A patch of exposed methionines and a phenylalanine, bordered by lysines and a loop with open backbone groups, poses a mixed chemical problem: a binder has to cover the greasy side chains without stranding the polar groups beside them. The site studied here belongs to a bacterial SCP2 domain-containing protein.

Target sequence: MPLTIGEVFDQLPGRLRPEAADGLERTLQWQLTDLDPGVWAVEIKDGVARLIPGGVEEPDTTFTTTSEIWLAIAEGQQDAMKAFMAGKMKVEGDMTLALRVPELFDTEA

Starting minibinder sequence: MKIVQEIQNEIYEKFKDEIEELEEKAKKGDEEAKRKLKELYIKMAVFAAKQIIKKAKENGLDLELAKKWAKLFLKID

Modelled complex:
Amino acid sequence: MPLTIGEVFDQLPGRLRPEAADGLERTLQWQLTDLDPGVWAVEIKDGVARLIPGGVEEPDTTFTTTSEIWLAIAEGQQDAMKAFMAGKMKVEGDMTLALRVPELFDTEA
Amino acid sequence: MKIVQEIQNEIYEKFKDEIEELEEKAKKGDEEAKRKLKELYIKMAVFAAKQIIKKAKENGLDLELAKKWAKLFLKID
């Protein structure tokens, strides 16, 4: 069954792999260009992720894409690195953090 | 910051026509196009990995960090 964007973001904190996030204190932000409201952030601290609907003022990394692309990535149907290389997802800020996201969060593939 | 955008732009300019053609055919169910698209993404990943190392050298960045980035690109299927 396909997930909604709300369900994807609600589930995202629980998908954090704590061992991969050891010592990490960073905030990731998603901006979905086809939605209003279209911004969510996830704060990672002490091995725990927390959803912040509406985003934050100064995230460490921002992903800008459409809800279709993000949903496919979150469900494991679209490889995030392939989406980046194809120009379907813009990444701003800390690129090292951005590249770690696939190892930080589990996907249902 | 600008390194990320430069790499994305370079990949796009190098592969854009072939990506667009193969993706259109794959949407129509062309199995050969789907196979070729997988091969194309491997080429793009190799290109991206090389560009990360190149940009790291050009900007004085840590090569160990750049190798880690390159490895992540090479993990795609």

All structures were computer models, and every effect on binding was predicted by scoring them rather than measured. Each trial made one or two swaps in the parent sequence, meaning the best design so far. Below, residues numbered up to 77 are the binder's, and higher numbers are the target's.

At the start, the binder's three helices set hydrophobic side chains against the target's Met81, Phe84, Met85, Met95 and Leu99.

## Trial 1: Q8F and Y41K

With Q8F and Y41K, predicted affinity fell. Gln8 had hydrogen-bonded to the target backbone at Phe84 and Met89, which a phenylalanine side chain cannot do. Tyr41 had rested against Lys82, where another lysine might be repelled. The variant could not be placed reliably, so both explanations were inferences.

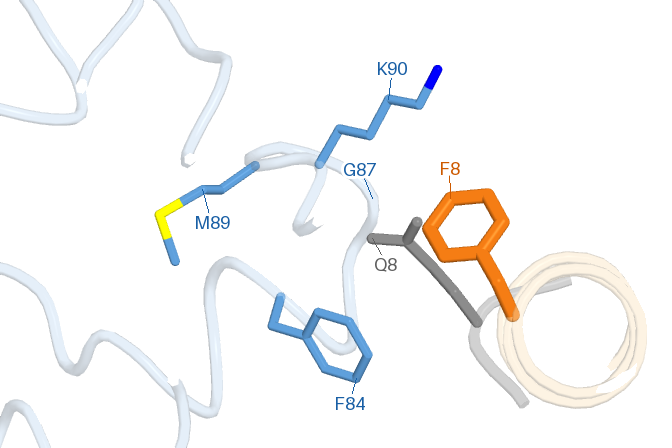
Q8F is overlaid on the earlier pose, with the old side chain gray, the new one orange, and target Phe84, Gly87, Met89 and Lys90 blue. Only one of the repeated predictions is pictured each time, with dashes for its possible hydrogen bonds; a bond that most other predictions lack is treated as absent in the text.

## Trial 2: Q8F and L65N

Pairing Q8F with L65N ranked lower than the parent sequence. Leu65 had only grazed the target's Thr96, making the loss of Gln8's amide the likelier cause, though no dependable model showed the new contacts.

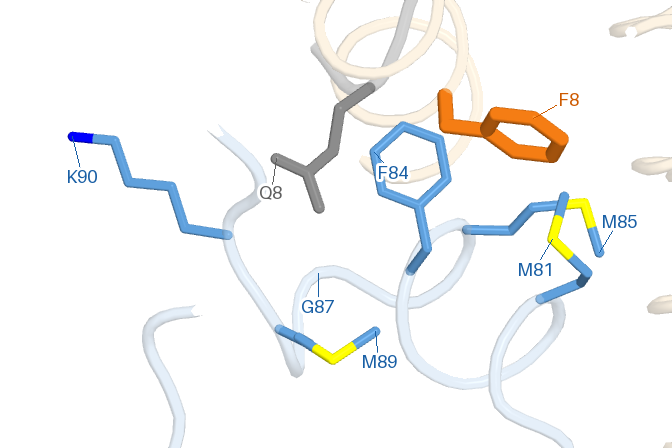
Q8F is laid onto the earlier pose near target Met81, Phe84, Met85 and Met89.

## Trial 3: M44V

The single swap M44V was predicted to bind more weakly. Met44 had lain against the target's Met85. The new arrangement was uncertain, but valine is shorter and less suited to helices, and may have failed to reach that partner.

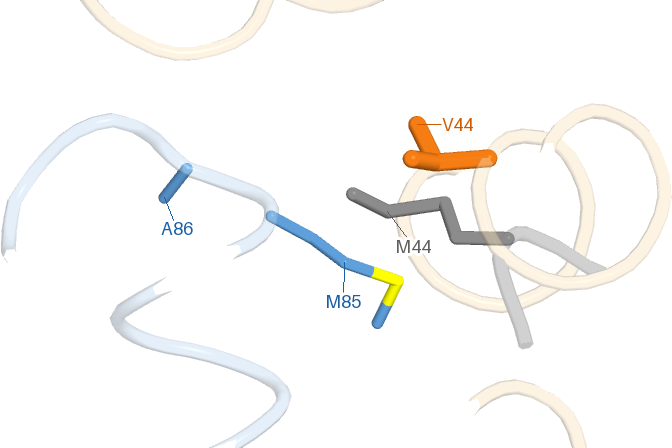
M44V is shown beside target Met85 and Ala86.

## Trial 4: I11F and E23W

I11F with E23W was inferior by the score. Ile11 had touched the target's Met85, and Glu23 had formed a salt bridge with Lys88. Crowding or the lost charge pair could have been responsible, but no trustworthy pose emerged.

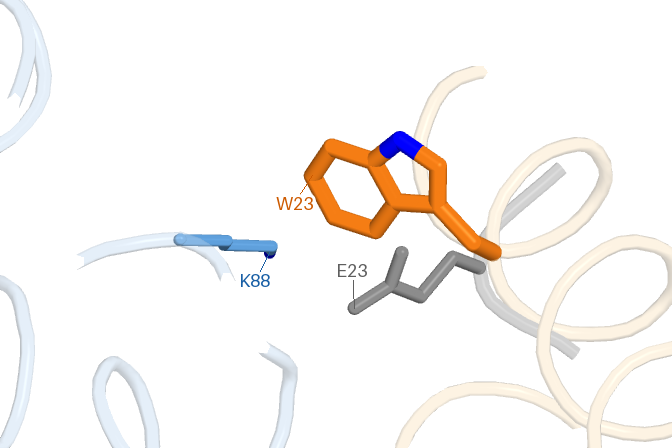
E23W is superimposed on the earlier pose beside target Lys88.

## Trial 5: M1S and Y12Q

Predicted affinity rose with M1S and Y12Q, and both entered the parent sequence. Neither old residue had held a steady target contact. Ser1 merely brushed Gly93, whereas Gln12 hydrogen-bonded to the Met85 backbone and lay against Gly87. That new polar anchor was the plausible source of the gain, although neither swap was tried alone.

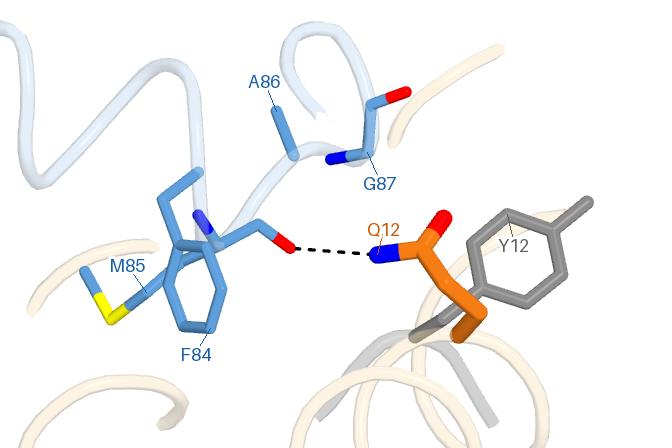
Y12Q appears with target Phe84, Met85, Ala86 and Gly87.

## Trial 6: Q12I and A45L

Q12I and A45L together ranked far lower. Isoleucine could not supply Gln12's hydrogen bond, and leucine may have overfilled the space where Ala45 met the target's Met85. No reliable structure was available to check either idea.

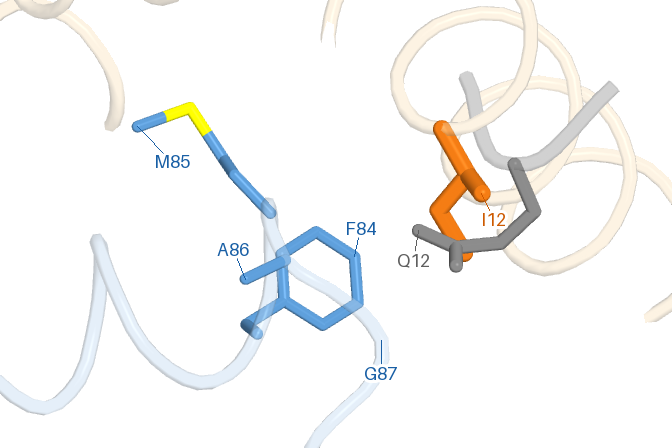
Q12I is drawn against the target stretch from Phe84 to Gly87.

## Trial 7: Q8F and M44R

Combining Q8F with M44R sharply decreased predicted affinity and left the binding geometry unresolved. Besides removing Gln8's hydrogen-bonding group, it put a charge where Met44 had covered the target's Met85, probably a poor match for that nonpolar surface.

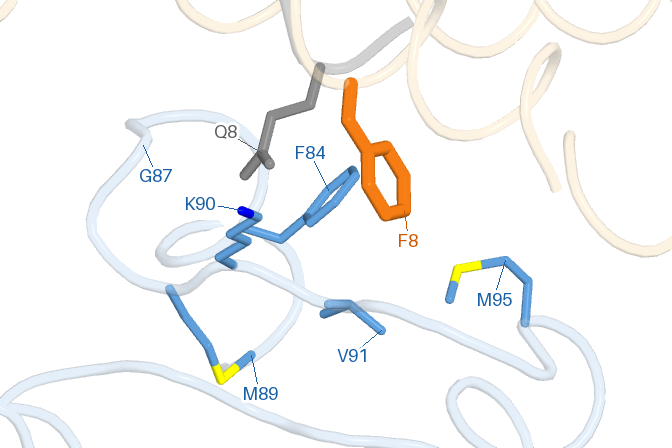
Q8F is overlaid on the earlier pose among target Phe84, Gly87, Met89 and Met95.

## Trial 8: M44Y and L72W

The variant carrying M44Y and L72W was far inferior by the score. Met44 and Leu72 had fitted against the target's Met85 and Leu99, respectively. Large, rigid rings may have held the surfaces apart, though their placement could not be established.

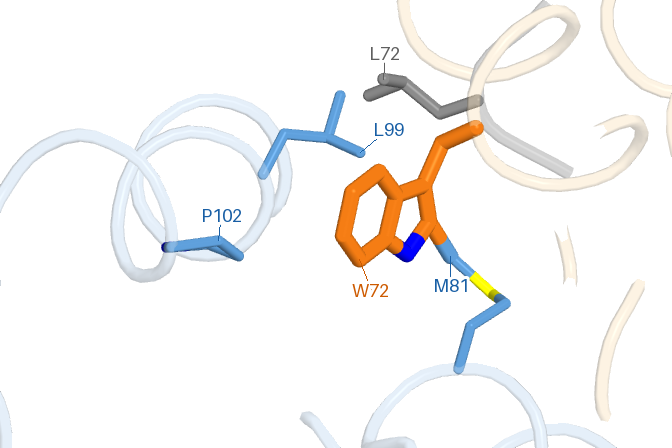
L72W is shown with target Met81, Leu99 and Pro102.

## Trial 9: A45W and I76Y

A45W plus I76Y was predicted to bind much more weakly. Ala45 had sat against the target's Met85, while Ile76, in the binder's tail, had touched Met81, Lys82 and Met85. Excess bulk was again a reasonable suspect, but no convincing pose was found.

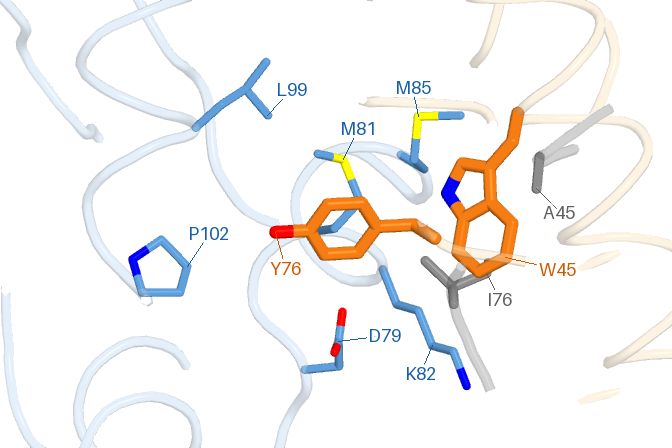
I76Y and A45W appear near target Met81, Lys82, Met85 and Leu99.

## Trial 10: I19L

I19L ranked higher and was carried forward. Both side chains contacted the target's Ala86, so the contacts did not explain the gain. Leucine's greater preference for helices may have steadied the binder's first helix.

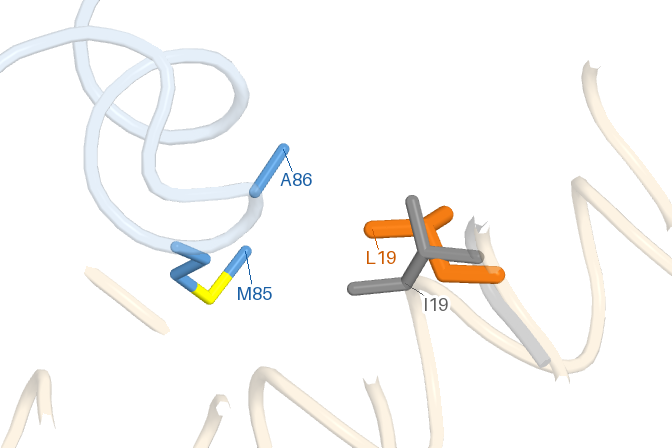
I19L is drawn beside target Met85 and Ala86.

## Trial 11: E23Q and I76W

Predicted affinity fell with E23Q and I76W. Neutral Gln23 lost the salt bridge to the target's Lys88 and found no lasting partner. Trp76 retained Met81 and Lys82 and added Met85. The wider contact may have failed to repay the lost charge pair, or the bulky ring may have carried its own cost.

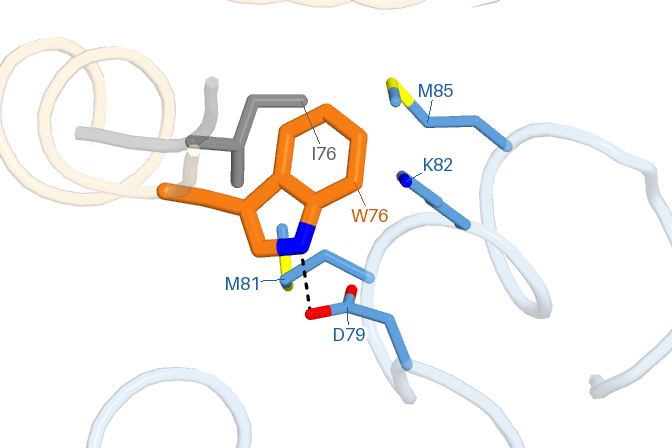
I76W is shown near target Met81, Lys82 and Met85, with the old binder laid onto the new pose.

## Trial 12: I11L

I11L left predicted affinity essentially unchanged, and the parent sequence kept Ile11. Leucine met the target's Met85 as isoleucine had, suggesting that either hydrophobic shape served here.

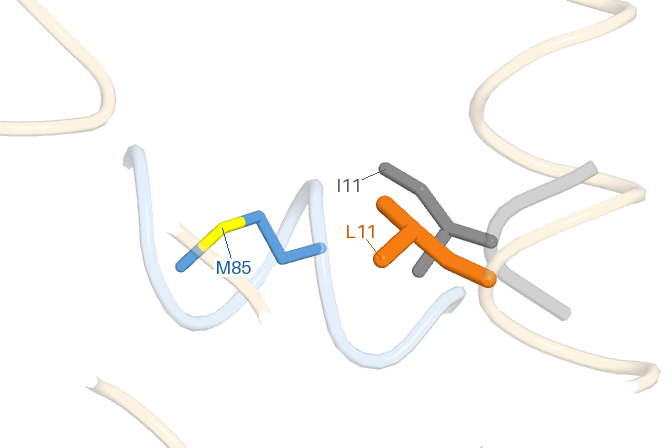
I11L appears next to target Met85.

## Trial 13: A45W and W69T

A45W with W69T ranked lower. Position 45 exchanged the target's Met85 for Met81. Trp69 had spanned Met95, Thr96 and Leu99; the smaller Thr69 kept Met95 and hydrogen-bonded to Thr96 but lost Leu99. Elsewhere, Phe73 gained Met95 and Leu99, Tyr41 gained Met85, and Ile76 lost Lys82. This repacking apparently fitted less well than the original arrangement.

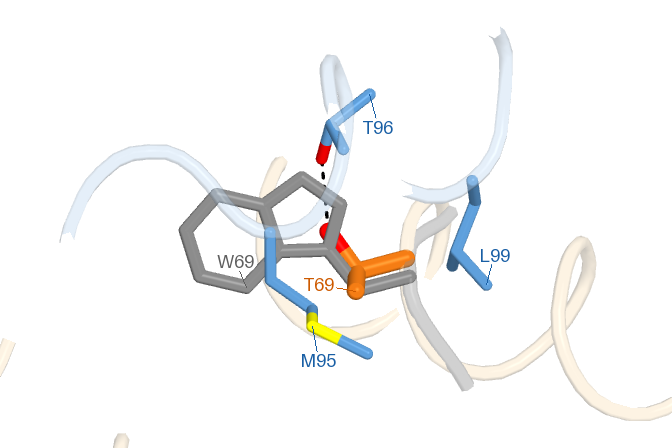
W69T is shown with target Met95, Thr96 and Leu99, with the old binder superimposed on the new pose.

## Trial 14: L19R and L72A

L19R and L72A greatly increased predicted affinity, and both joined the parent sequence. Arg19 preserved the contact with the target's Ala86 and added a hydrogen bond to its backbone, despite the nearby positive charge of Lys88. Ala72 only skimmed Met81 and Leu99, giving up leucine's closer contact with the latter. Meanwhile, Gln8 settled against Gly87, and Gln12 against Ala86 and Gly87. The new bond, the reduced bulk, or both may have seated the first helix more closely.

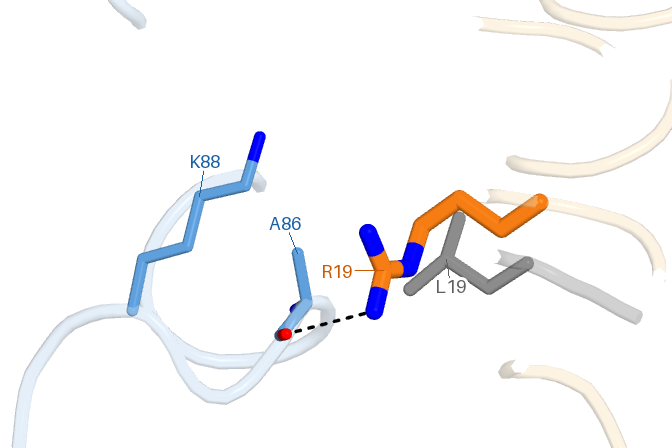
L19R is drawn with target Ala86 and Lys88.

## Trial 15: R19Y

R19Y was inferior by the score. Tyr19 touched the target's Ala86 and Lys88 and hydrogen-bonded to the lysine, but the bond to Ala86's backbone disappeared, as did Gln12's contact with Gly87. This single swap favored arginine over tyrosine, perhaps because the backbone bond outweighed the charge repulsion.

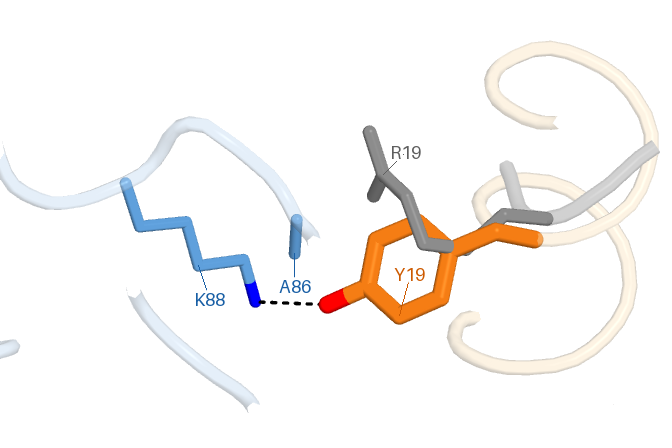
R19Y appears beside target Ala86 and Lys88.

## Trial 16: Q8F and M44E

Predicted affinity fell steeply with Q8F and M44E, and the complex could not be modelled with confidence. Likely costs were losing Gln8's bonds to the target's Phe84 and Met89 and bringing a carboxylate to Met85, where Met44 had offered a nonpolar partner.

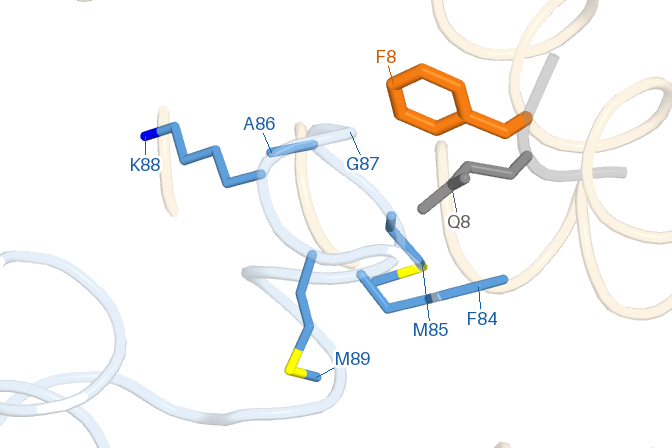
Q8F is laid onto the earlier pose along target residues Phe84 to Met89.

## Trial 17: Q12T and F73Y

The pair Q12T and F73Y was predicted to bind far more weakly. The shorter Thr12 lost the hydrogen bond to the target's Met85 and scarcely reached Met85, Ala86 or Gly87. Tyr73 kept phenylalanine's contacts with Met81, Phe84 and Met85, though its hydroxyl may have been costly to bury. Gln8 also lost Gly87, Leu65 lost Met95 and Trp69 lost Met81, suggesting a broader loosening.

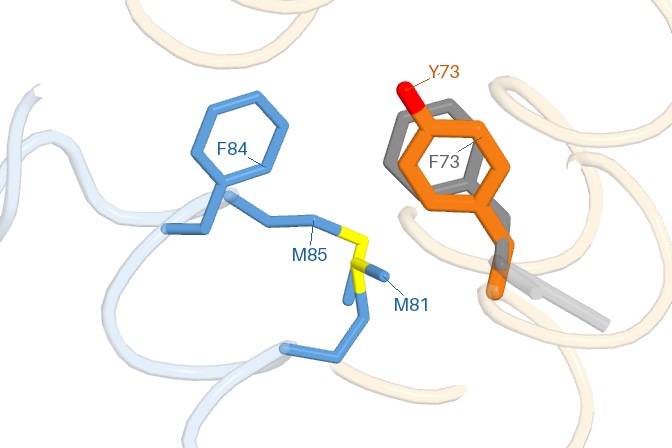
F73Y is shown among target Met81, Phe84 and Met85.

## What this target wants

The best design came from trial 14 and ranked far higher than the start, differing from it by M1S, Y12Q, I19R and L72A.

Final sequence: SKIVQEIQNEIQEKFKDEREELEEKAKKGDEEAKRKLKELYIKMAVFAAKQIIKKAKENGLDLELAKKWAKAFLKID

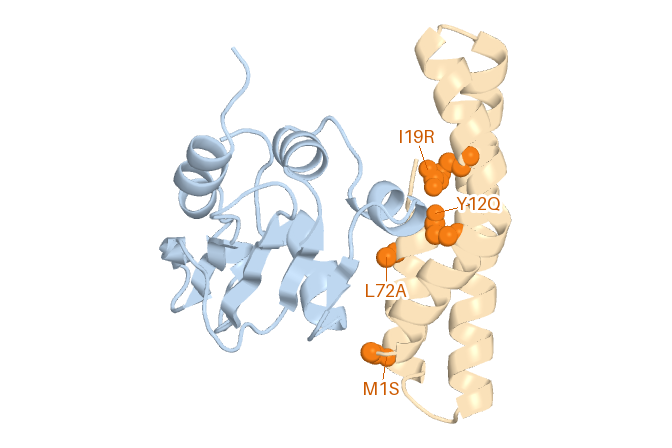
The final complex shows the target in pale blue and the binder in pale orange, with side chains that differ from the start as orange spheres.

The predictions favored long polar side chains along the binder's first helix. Gln8, Gln12 and Arg19 hydrogen-bonded to the target backbone at Phe84, Met85, Ala86 and Met89, while Glu23 paired with Lys88.

Beside this polar row, they favored a fitted hydrophobic surface: isoleucine or leucine at 11, Met44 and Ala45 around the target's Met85, Val4 and Leu65 on Met95, and the rings of Trp69 and Phe73 over Met81 and Phe84. Tyr41, Ile76 and the backbone of Asp77 met Lys82, and alanine sufficed at 72.

They disfavored replacing Met44 with valine or Arg19 with tyrosine. On the less certain evidence of paired swaps, they also argued against removing the amides at 8 and 12 or the charge at 23, putting a charge at 44, shrinking Trp69, and adding bulk at 45, 72 or 76.